# Mutating a nanobody against a DUF2795 domain protein

The nanobody covered a patch of a DUF2795 domain-containing protein from Haloferacales where two short strands and their connecting loop lay beside helices. This surface combined nonpolar leucine, valine, proline and alanine side chains with negatively charged glutamates.

Target sequence: MSERVKLSRVESTFERLDYPVTRDDAAAEFADVTLLLANGEANLGELVSELGSDAFHGPDELFDELQNVLPVEAVGEPGQSDGDA

Starting nanobody: QVQLQESGGGLVQAGGSLRLSCTTSGFTSTIKFMSWFRQAPGEEREFVGAIWVRVGTTYYADSVKGRFTISRDNAKNTFYLQMNSLKTEDTAVYYCAAILRYGVSISDPNNYDYWGQGTQVTVSS

Co-folded model of the target and the binder:
């Protein structure tokens, strides 16, 4: 059930929603998805619940909103400090 | 009315461990990041680490990675800094600090709106 997604792939992952979608419905869809960040992981559904908009009209909008809440320290290739290739 | 209060500082021998606490009260807006900074005499405040409060993800400075752990207890509005394998260069006043907004660097102390008074940690050799 648990799915793991790199930040570089998350916009395409957002394509599986039926738009327009409410923030609550989007968060629920991704409740079992782990987003991989530069130095950690986060539950994607919880991240989506932190976004400012009540609804989203496409995967590009959702991705833009996600980037607005990520600290600059979270951006980068996941797993680099763990030695993953 | 908004308050951050550190506790748990003290004197400890090198190689030892110490746990700091940061208790929050009076916040009417959601804390986005809770962070620890430290400052030795004559130096600028140094980022130690942060927790993304609602998400749970933690971030650490390279100098403490693997030795320090940040956690929280939602039920008590308390955040912890567990410091293991302490070194004399860890000697500093430790501050907890909070950001209530997104879109800024969490390692820059100038982005933090609320600060505790600090607690002294002294690591002796």
């Amino acid at each position: 059930m648990s799915e793991r997604v790199k930040l570089s792939r998350v916009e395409s992952t957002f394509e599986r929603l039926d738009y327009p979608v409410t923030r609550d419905d989007a968060a629920a869809e991704f409740a079992d998805v782990t987003l991989l960040l530069a130095n950690g992981e986060a539950n994607l559904g919880e991240l989506v619940s932190e976004l400012g908009s009540d609804a989203f009209h496409g995967p590009d909008e959702l991705f833009d909103e996600l980037q607005n809440v990520l600290p600059v320290e979270a951006v980068g290739e996941p797993g680099q400090s763990d030695g993953d290739a | 009315q908004v308050q951050l209060q550190e506790s748990g500082g003290g004197l400890v021998q090198a190689g030892g461990s110490l746990r700091l606490s940061c208790t929050t009260s009076g916040f009417t807006s959601t804390i986005k990041f809770m962070s620890w900074f430290r400052q030795a005499p004559g130096e600028e405040r140094e980022f130690v680490g942060a927790i993304w409060v609602r998400v749970g993800t933690t971030y650490y400075a390279d100098s403490v990675k693997g030795r320090f752990t940040i956690s929280r207890d939602n039920a008590k509005n308390t955040f912890y800094l567990q410091m293991n394998s302490l070194k004399t260069e860890d000697t500093a006043v430790y501050y907890c600090a909070a950001i209530l907004r997104y879109g800024v660097s969490i390692s820059d102390p100038n982005n933090y709106d609320y600060w505790g008074q600090g607690t002294q940690v002294t690591v002796s050799s």

Residues are numbered sequentially along each chain, not by an antibody scheme. All structures and binding outcomes were predicted, and none was tested experimentally.

The binder began with all three binding loops engaged: CDR1 met target Pro71, CDR2 stretched from the strands to the helices, and CDR3 reached target Glu50 and Glu73. Each trial mutated the parent, meaning the best design up to that point.

## Trial 1: Thr57 to Tyr

Tyrosine at CDR2 position 57 was predicted to bind far better. Threonine had hydrogen-bonded to the backbone of target Glu41. Tyrosine instead bonded to the backbone of Ala38 and lay against Leu37, Gly40 and Ala74, while binder Tyr59 lost its Ala74 contact. These mostly small target residues probably left room for a broad ring with a polar tip. This design became the parent.

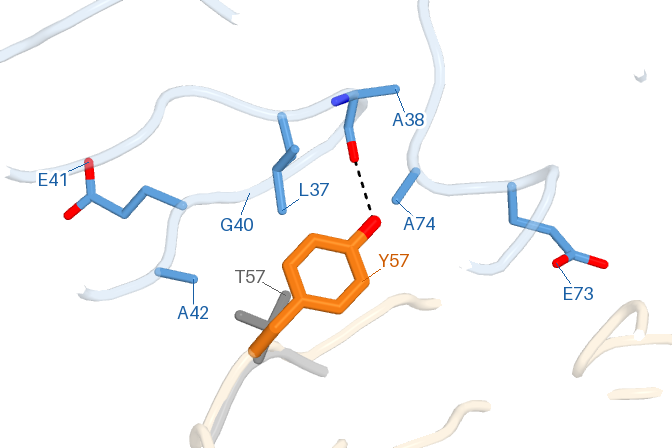
Thr57 to Tyr near target Leu37, Ala38, Gly40 and Ala74, with the old side chain gray, the new one orange and target residues blue. Dashes in these pictures mark polar contacts in a single prediction; the description keeps to bonds found in a majority of the models.

## Trial 2: Trp52 to Tyr and Tyr57 to Asn

The calculation strongly disfavored this CDR2 pair. Trp52 had covered target Leu47, Val69, Leu70 and Pro71, and Tyr57 the strand region. The variant could not be placed reliably, perhaps because both replacements offered less nonpolar surface.

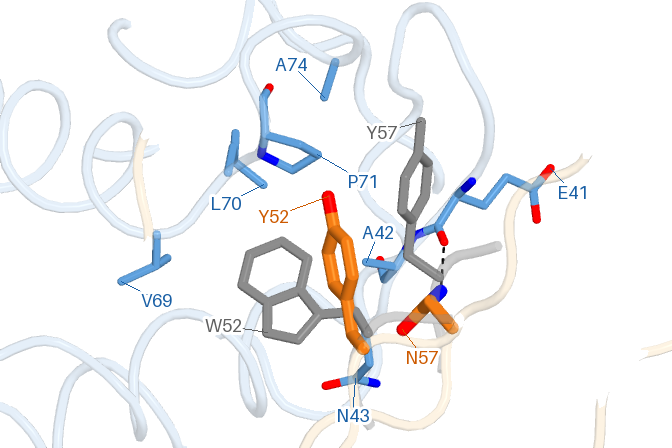
Trp52 to Tyr and Tyr57 to Asn near target Glu41, Val69 and Pro71.

## Trial 3: Ile106 to Phe

Phenylalanine at CDR3 position 106 was expected to hurt greatly. Isoleucine had rested against target Pro71 and Glu73, its backbone hydrogen-bonding to the latter. No dependable complex emerged, so a poor fit of the ring was only a possible explanation.

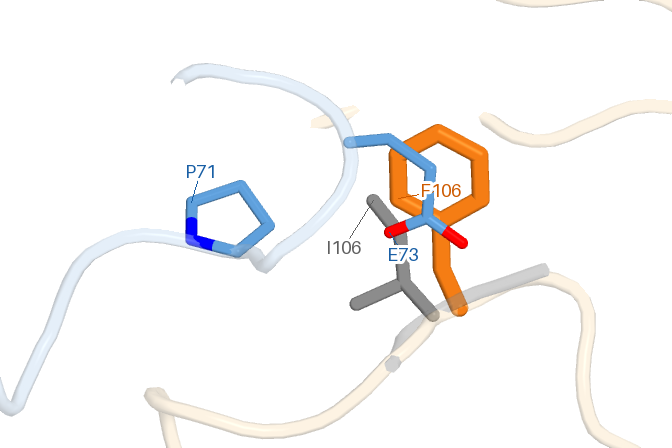
Ile106 to Phe beside target Pro71 and Glu73.

## Trial 4: Ser105 to Asp and Ser107 to Gly

Replacing both CDR3 serines sharply reduced predicted binding. Each had hydrogen-bonded to target Glu73. The new arrangement was uncertain, but aspartate may have repelled that glutamate, and glycine had no hydroxyl to offer it.

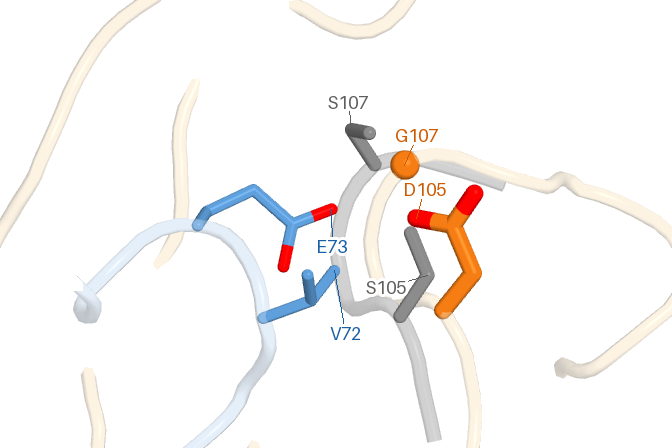
Ser105 to Asp and Ser107 to Gly, overlaid on the parent's pose, near target Val72 and Glu73.

## Trial 5: Tyr57 to Thr and Tyr102 to Arg

With threonine and arginine replacing these tyrosines, the design was predicted to bind far worse and had no trustworthy placement. The reversion removed the ring gained in trial 1. In CDR3, Tyr102 had touched target Val69 and hydrogen-bonded to Glu50; arginine's complementary charge did not rescue the pair.

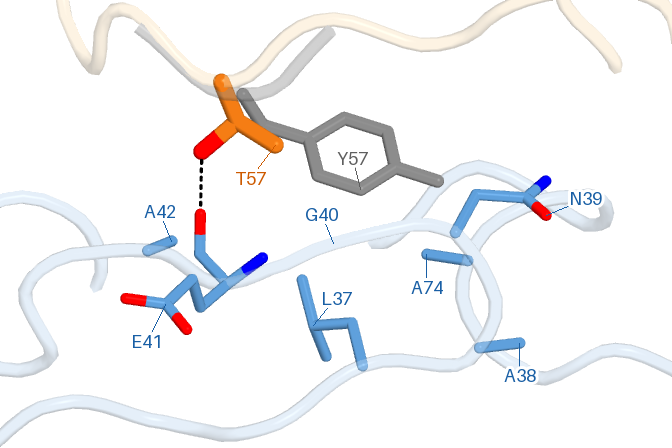
Tyr57 to Thr near target Leu37, Ala38 and Glu41.

## Trial 6: Tyr102 to Gly

Glycine at position 102 was heavily disfavored. It deleted the side chain that had met target Glu50 and Val69, and the complex became uncertain. This suggested that the site needed some bulk.

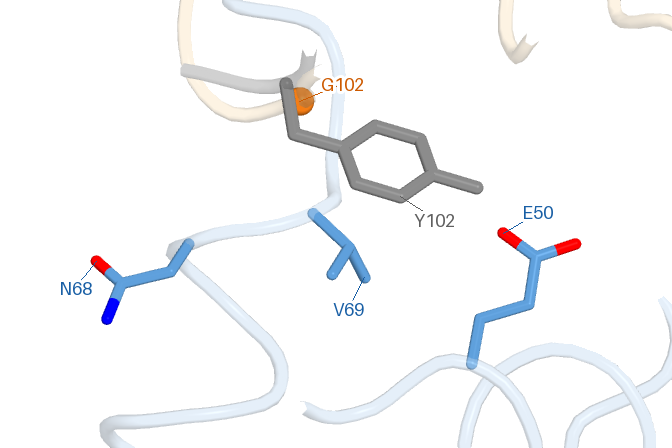
Tyr102 to Gly beside target Glu50, Asn68 and Val69.

## Trial 7: Tyr57 to Ile

Predicted binding fell steeply with isoleucine at position 57. No reliable contacts could be assigned, but isoleucine lacked both the flat ring and the hydroxyl that could reach target Ala38. Nonpolar character alone seemed insufficient.

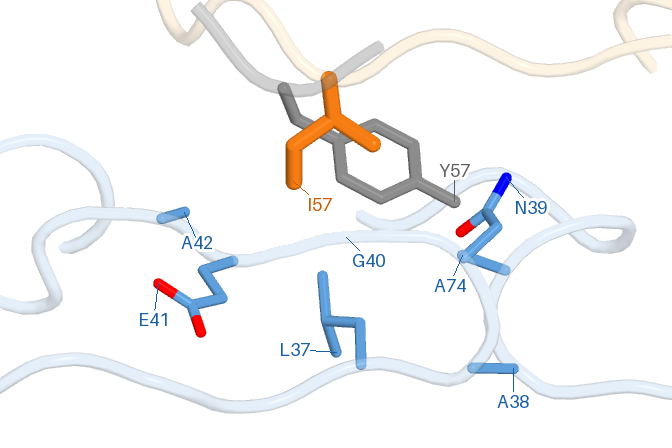
Tyr57 to Ile near target Leu37, Ala38 and Gly40.

## Trial 8: Val55 to Phe and Tyr102 to Ile

These two mutations were expected to hurt badly. Val55 in CDR2 had touched target Leu47, where phenylalanine might have been crowded, and isoleucine could not keep Tyr102's hydrogen bond to target Glu50. Without a credible complex, the cause stayed open.

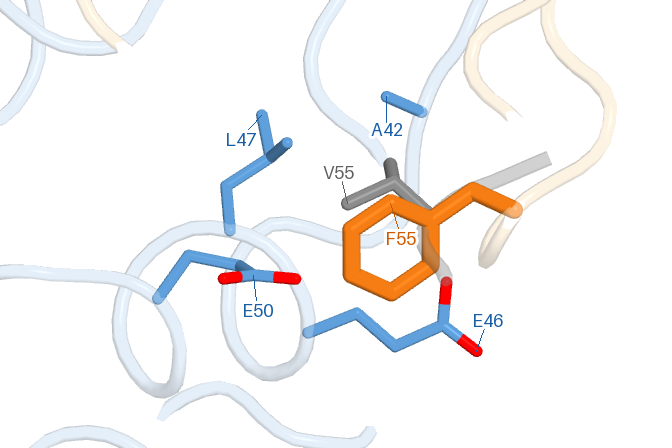
Val55 to Phe near target Ala42, Glu46 and Leu47.

## Trial 9: Val104 to Leu

Leucine at CDR3 position 104 left predicted binding essentially unchanged. Both side chains only grazed target Pro71, so the extra carbon apparently had little to act on. The parent was retained.

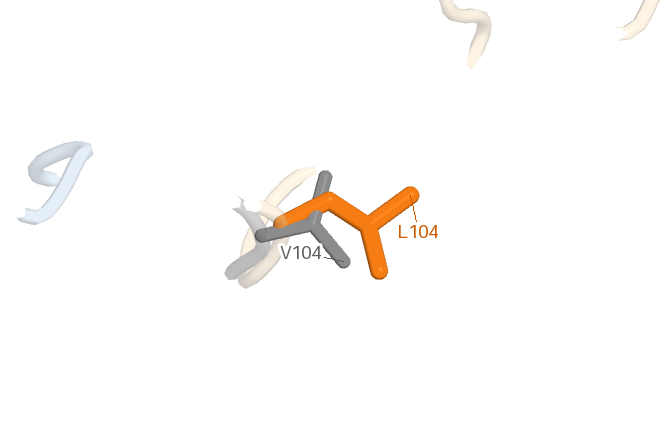
Val104 to Leu, with no target residue near enough to draw.

## Trial 10: Tyr57 to Ile and Tyr102 to Leu

Making both positions aliphatic greatly reduced predicted binding. Ile57 lay against target Glu41 and Ala42, abandoning tyrosine's contacts. Leu102 kept target Val69 but lost Glu50, which formed a salt bridge with binder Lys32, and binder Tyr59 regained target Ala74. Given trial 7, Ile57 alone could have explained the loss.

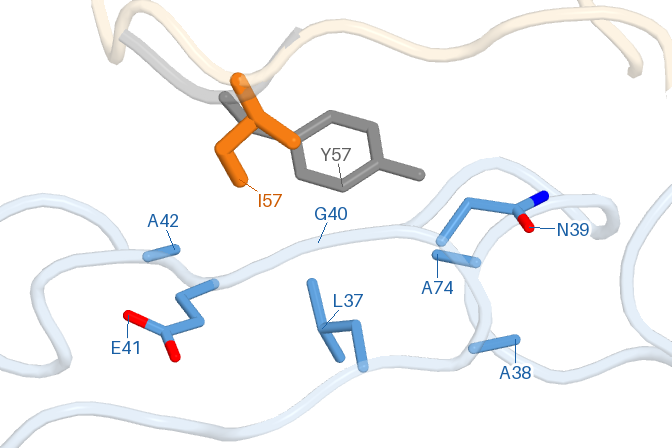
Tyr57 to Ile near target Glu41, Ala42 and Ala74.

## Trial 11: Val55 to Gly and Tyr57 to Ile

This CDR2 combination was predicted to bind much worse, with no well-defined complex. Glycine removed the side chain facing target Leu47, but its effect could not be separated from that of the already disfavored Ile57.

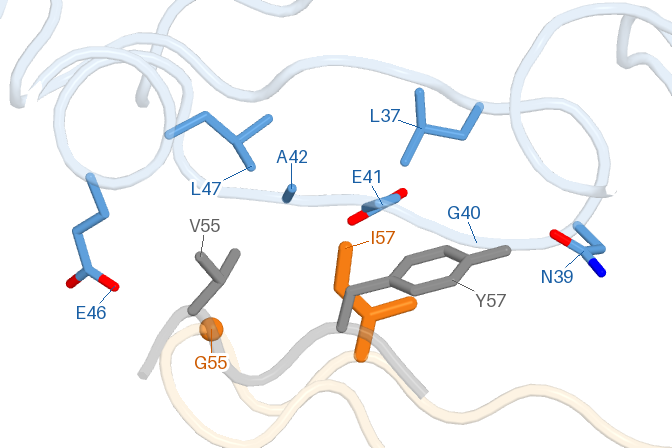
Val55 to Gly and Tyr57 to Ile near target Leu37, Ala42 and Leu47.

## Trial 12: Arg54 to Asn and Ser105 to Thr

The calculation favored asparagine and threonine together. In CDR2, Asn54 replaced arginine's packing and salt bridge with a hydrogen bond to the same target residue, Glu50. Thr105 traded a hydrogen bond to target Glu73 for contact with Val72, plausibly through its added methyl group, while binder Ser107 stopped packing against Glu73. Either mutation might have supplied the gain, and both were carried forward.

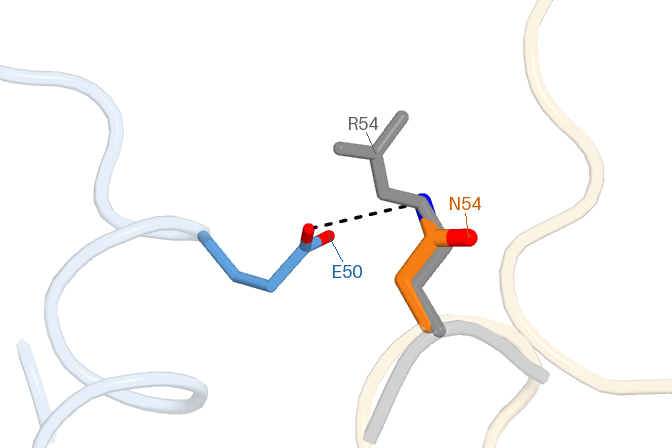
Arg54 to Asn beside target Glu50.

## Trial 13: Phe33 to Trp and Thr58 to Leu

These larger side chains made little difference to predicted binding. Trp33 in CDR1 met target Pro71 as phenylalanine had, although binder Trp52 lost that contact. CDR2 position 58 merely brushed target Asn39 in both forms. Neither mutation was kept.

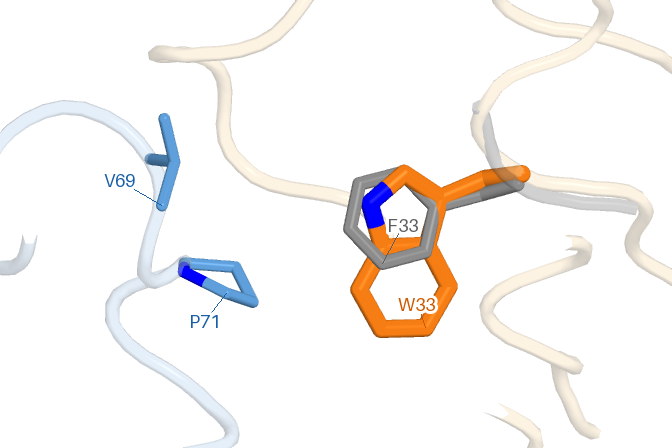
Phe33 to Trp beside target Val69 and Pro71.

## Trial 14: Phe33 to Met and Gly103 to Phe

Met33 with Phe103 was strongly disfavored by the calculation. Methionine still contacted target Pro71. In CDR3, Phe103 skimmed target Asn68, Val69 and Leu70 as glycine had, and now Gln67 too. Such similar contacts did not explain the large drop.

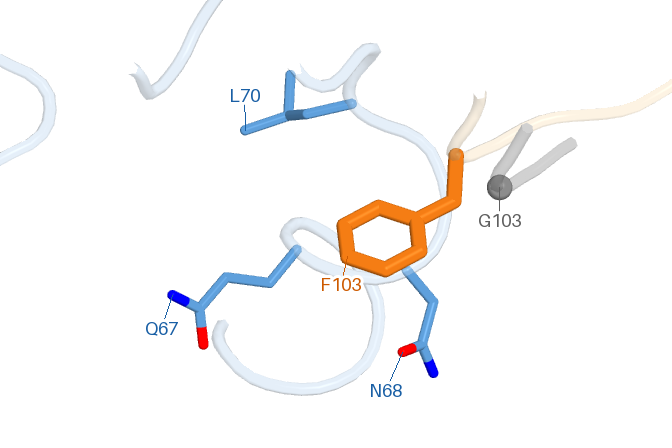
Gly103 to Phe near target Gln67, Asn68 and Leu70.

## Trial 15: Asn54 to Ser and Tyr102 to Phe

Predicted binding was much reduced by this conservative pair. Ser54 preserved the hydrogen bond to target Glu50, whereas Phe102 lost its own while staying against Glu50 and Val69. A ring covering the carboxylate without bonding to it may have been costly, though serine could also have contributed.

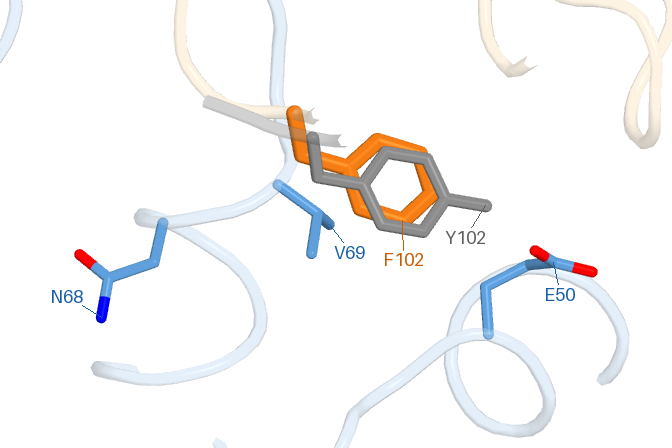
Tyr102 to Phe beside target Glu50 and Val69.

## Trial 16: Tyr59 to Pro and Tyr102 to Leu

Proline and leucine together were expected to help. Tyr59 in CDR2 had leaned on target Asn39 and Glu73, but proline scarcely reached Asn39. Leu102 held target Val69 and released Glu50, which gained a salt bridge to binder Lys32, plus packing and a hydrogen bond from binder Trp52. These new partners may have compensated for the missing hydroxyl, although neither mutation was tested alone. Both entered the parent.

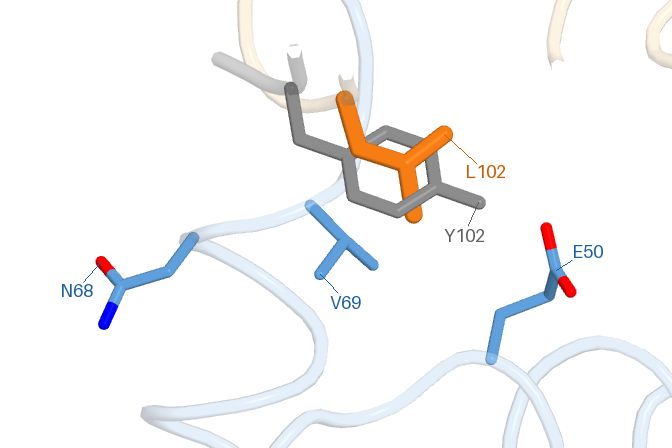
Tyr102 to Leu beside target Glu50 and Val69.

## Trial 17: Trp52 to Val

Valine at position 52 was predicted to bind far worse, and its complex was unreliable. Tryptophan had spanned target Leu47, Val69, Leu70 and Pro71 while hydrogen-bonding to Glu50. Valine had no side-chain donor and was probably too small for this patch.

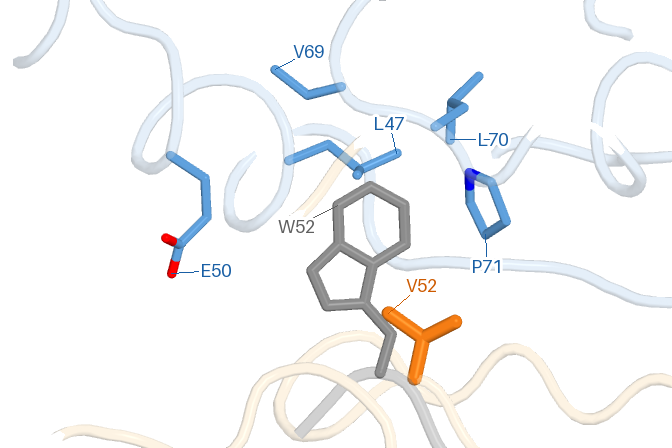
Trp52 to Val near target Leu47, Glu50, Val69 and Pro71.

## Trial 18: Gly103 to Arg and Ile106 to Tyr

This CDR3 pair left predicted binding about the same. Arg103 kept glycine's backbone hydrogen bond to target Val69 and added contact with Asn68. Tyr106 kept isoleucine's contacts and hydrogen-bonded to target Asn39, which might explain why it was tolerated when phenylalanine, in an earlier parent, was not. Other contacts were both gained and lost, and the parent stayed.

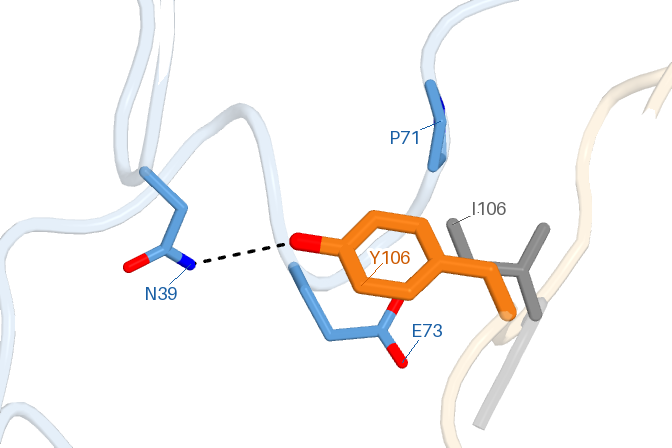
Ile106 to Tyr near target Asn39, Pro71 and Glu73.

## What the predictions favored

The best design came from trial 16 and was predicted to bind far better than the start. It carried Arg54 to Asn, Thr57 to Tyr, Tyr59 to Pro, Tyr102 to Leu and Ser105 to Thr.

Final nanobody: QVQLQESGGGLVQAGGSLRLSCTTSGFTSTIKFMSWFRQAPGEEREFVGAIWVNVGYTPYADSVKGRFTISRDNAKNTFYLQMNSLKTEDTAVYYCAAILRLGVTISDPNNYDYWGQGTQVTVSS

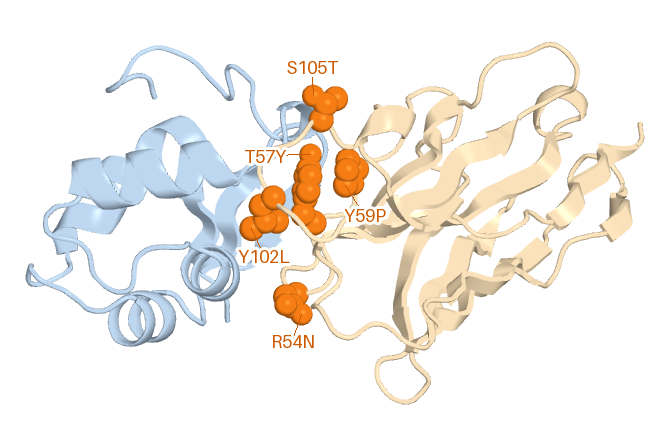
The final complex, with the target pale blue, the binder pale orange and side chains that differ from the start as orange spheres.

The predictions favored two large aromatic residues in CDR2: Trp52 over the target's nonpolar patch, and Tyr57 against the strand region with a hydrogen bond to its backbone. Binder Phe33 and Ile106 covered target Pro71, and Val55 met target Leu47. Position 102 appeared to need bulk against target Val69, with leucine succeeding alongside Pro59.

The target's glutamates were best served by polar partners: binder Lys32 and Trp52 for Glu50, and Ser107 and the Ile106 backbone for Glu73. Enlarging the marginal binder residues 58 and 104 brought no evident gain. The calculation argued against shrinking positions 52 or 57, glycine at 102 and phenylalanine at 106. On the evidence of one paired mutation, it also disfavored trading the hydroxyls beside target Glu73 for an acid and a glycine.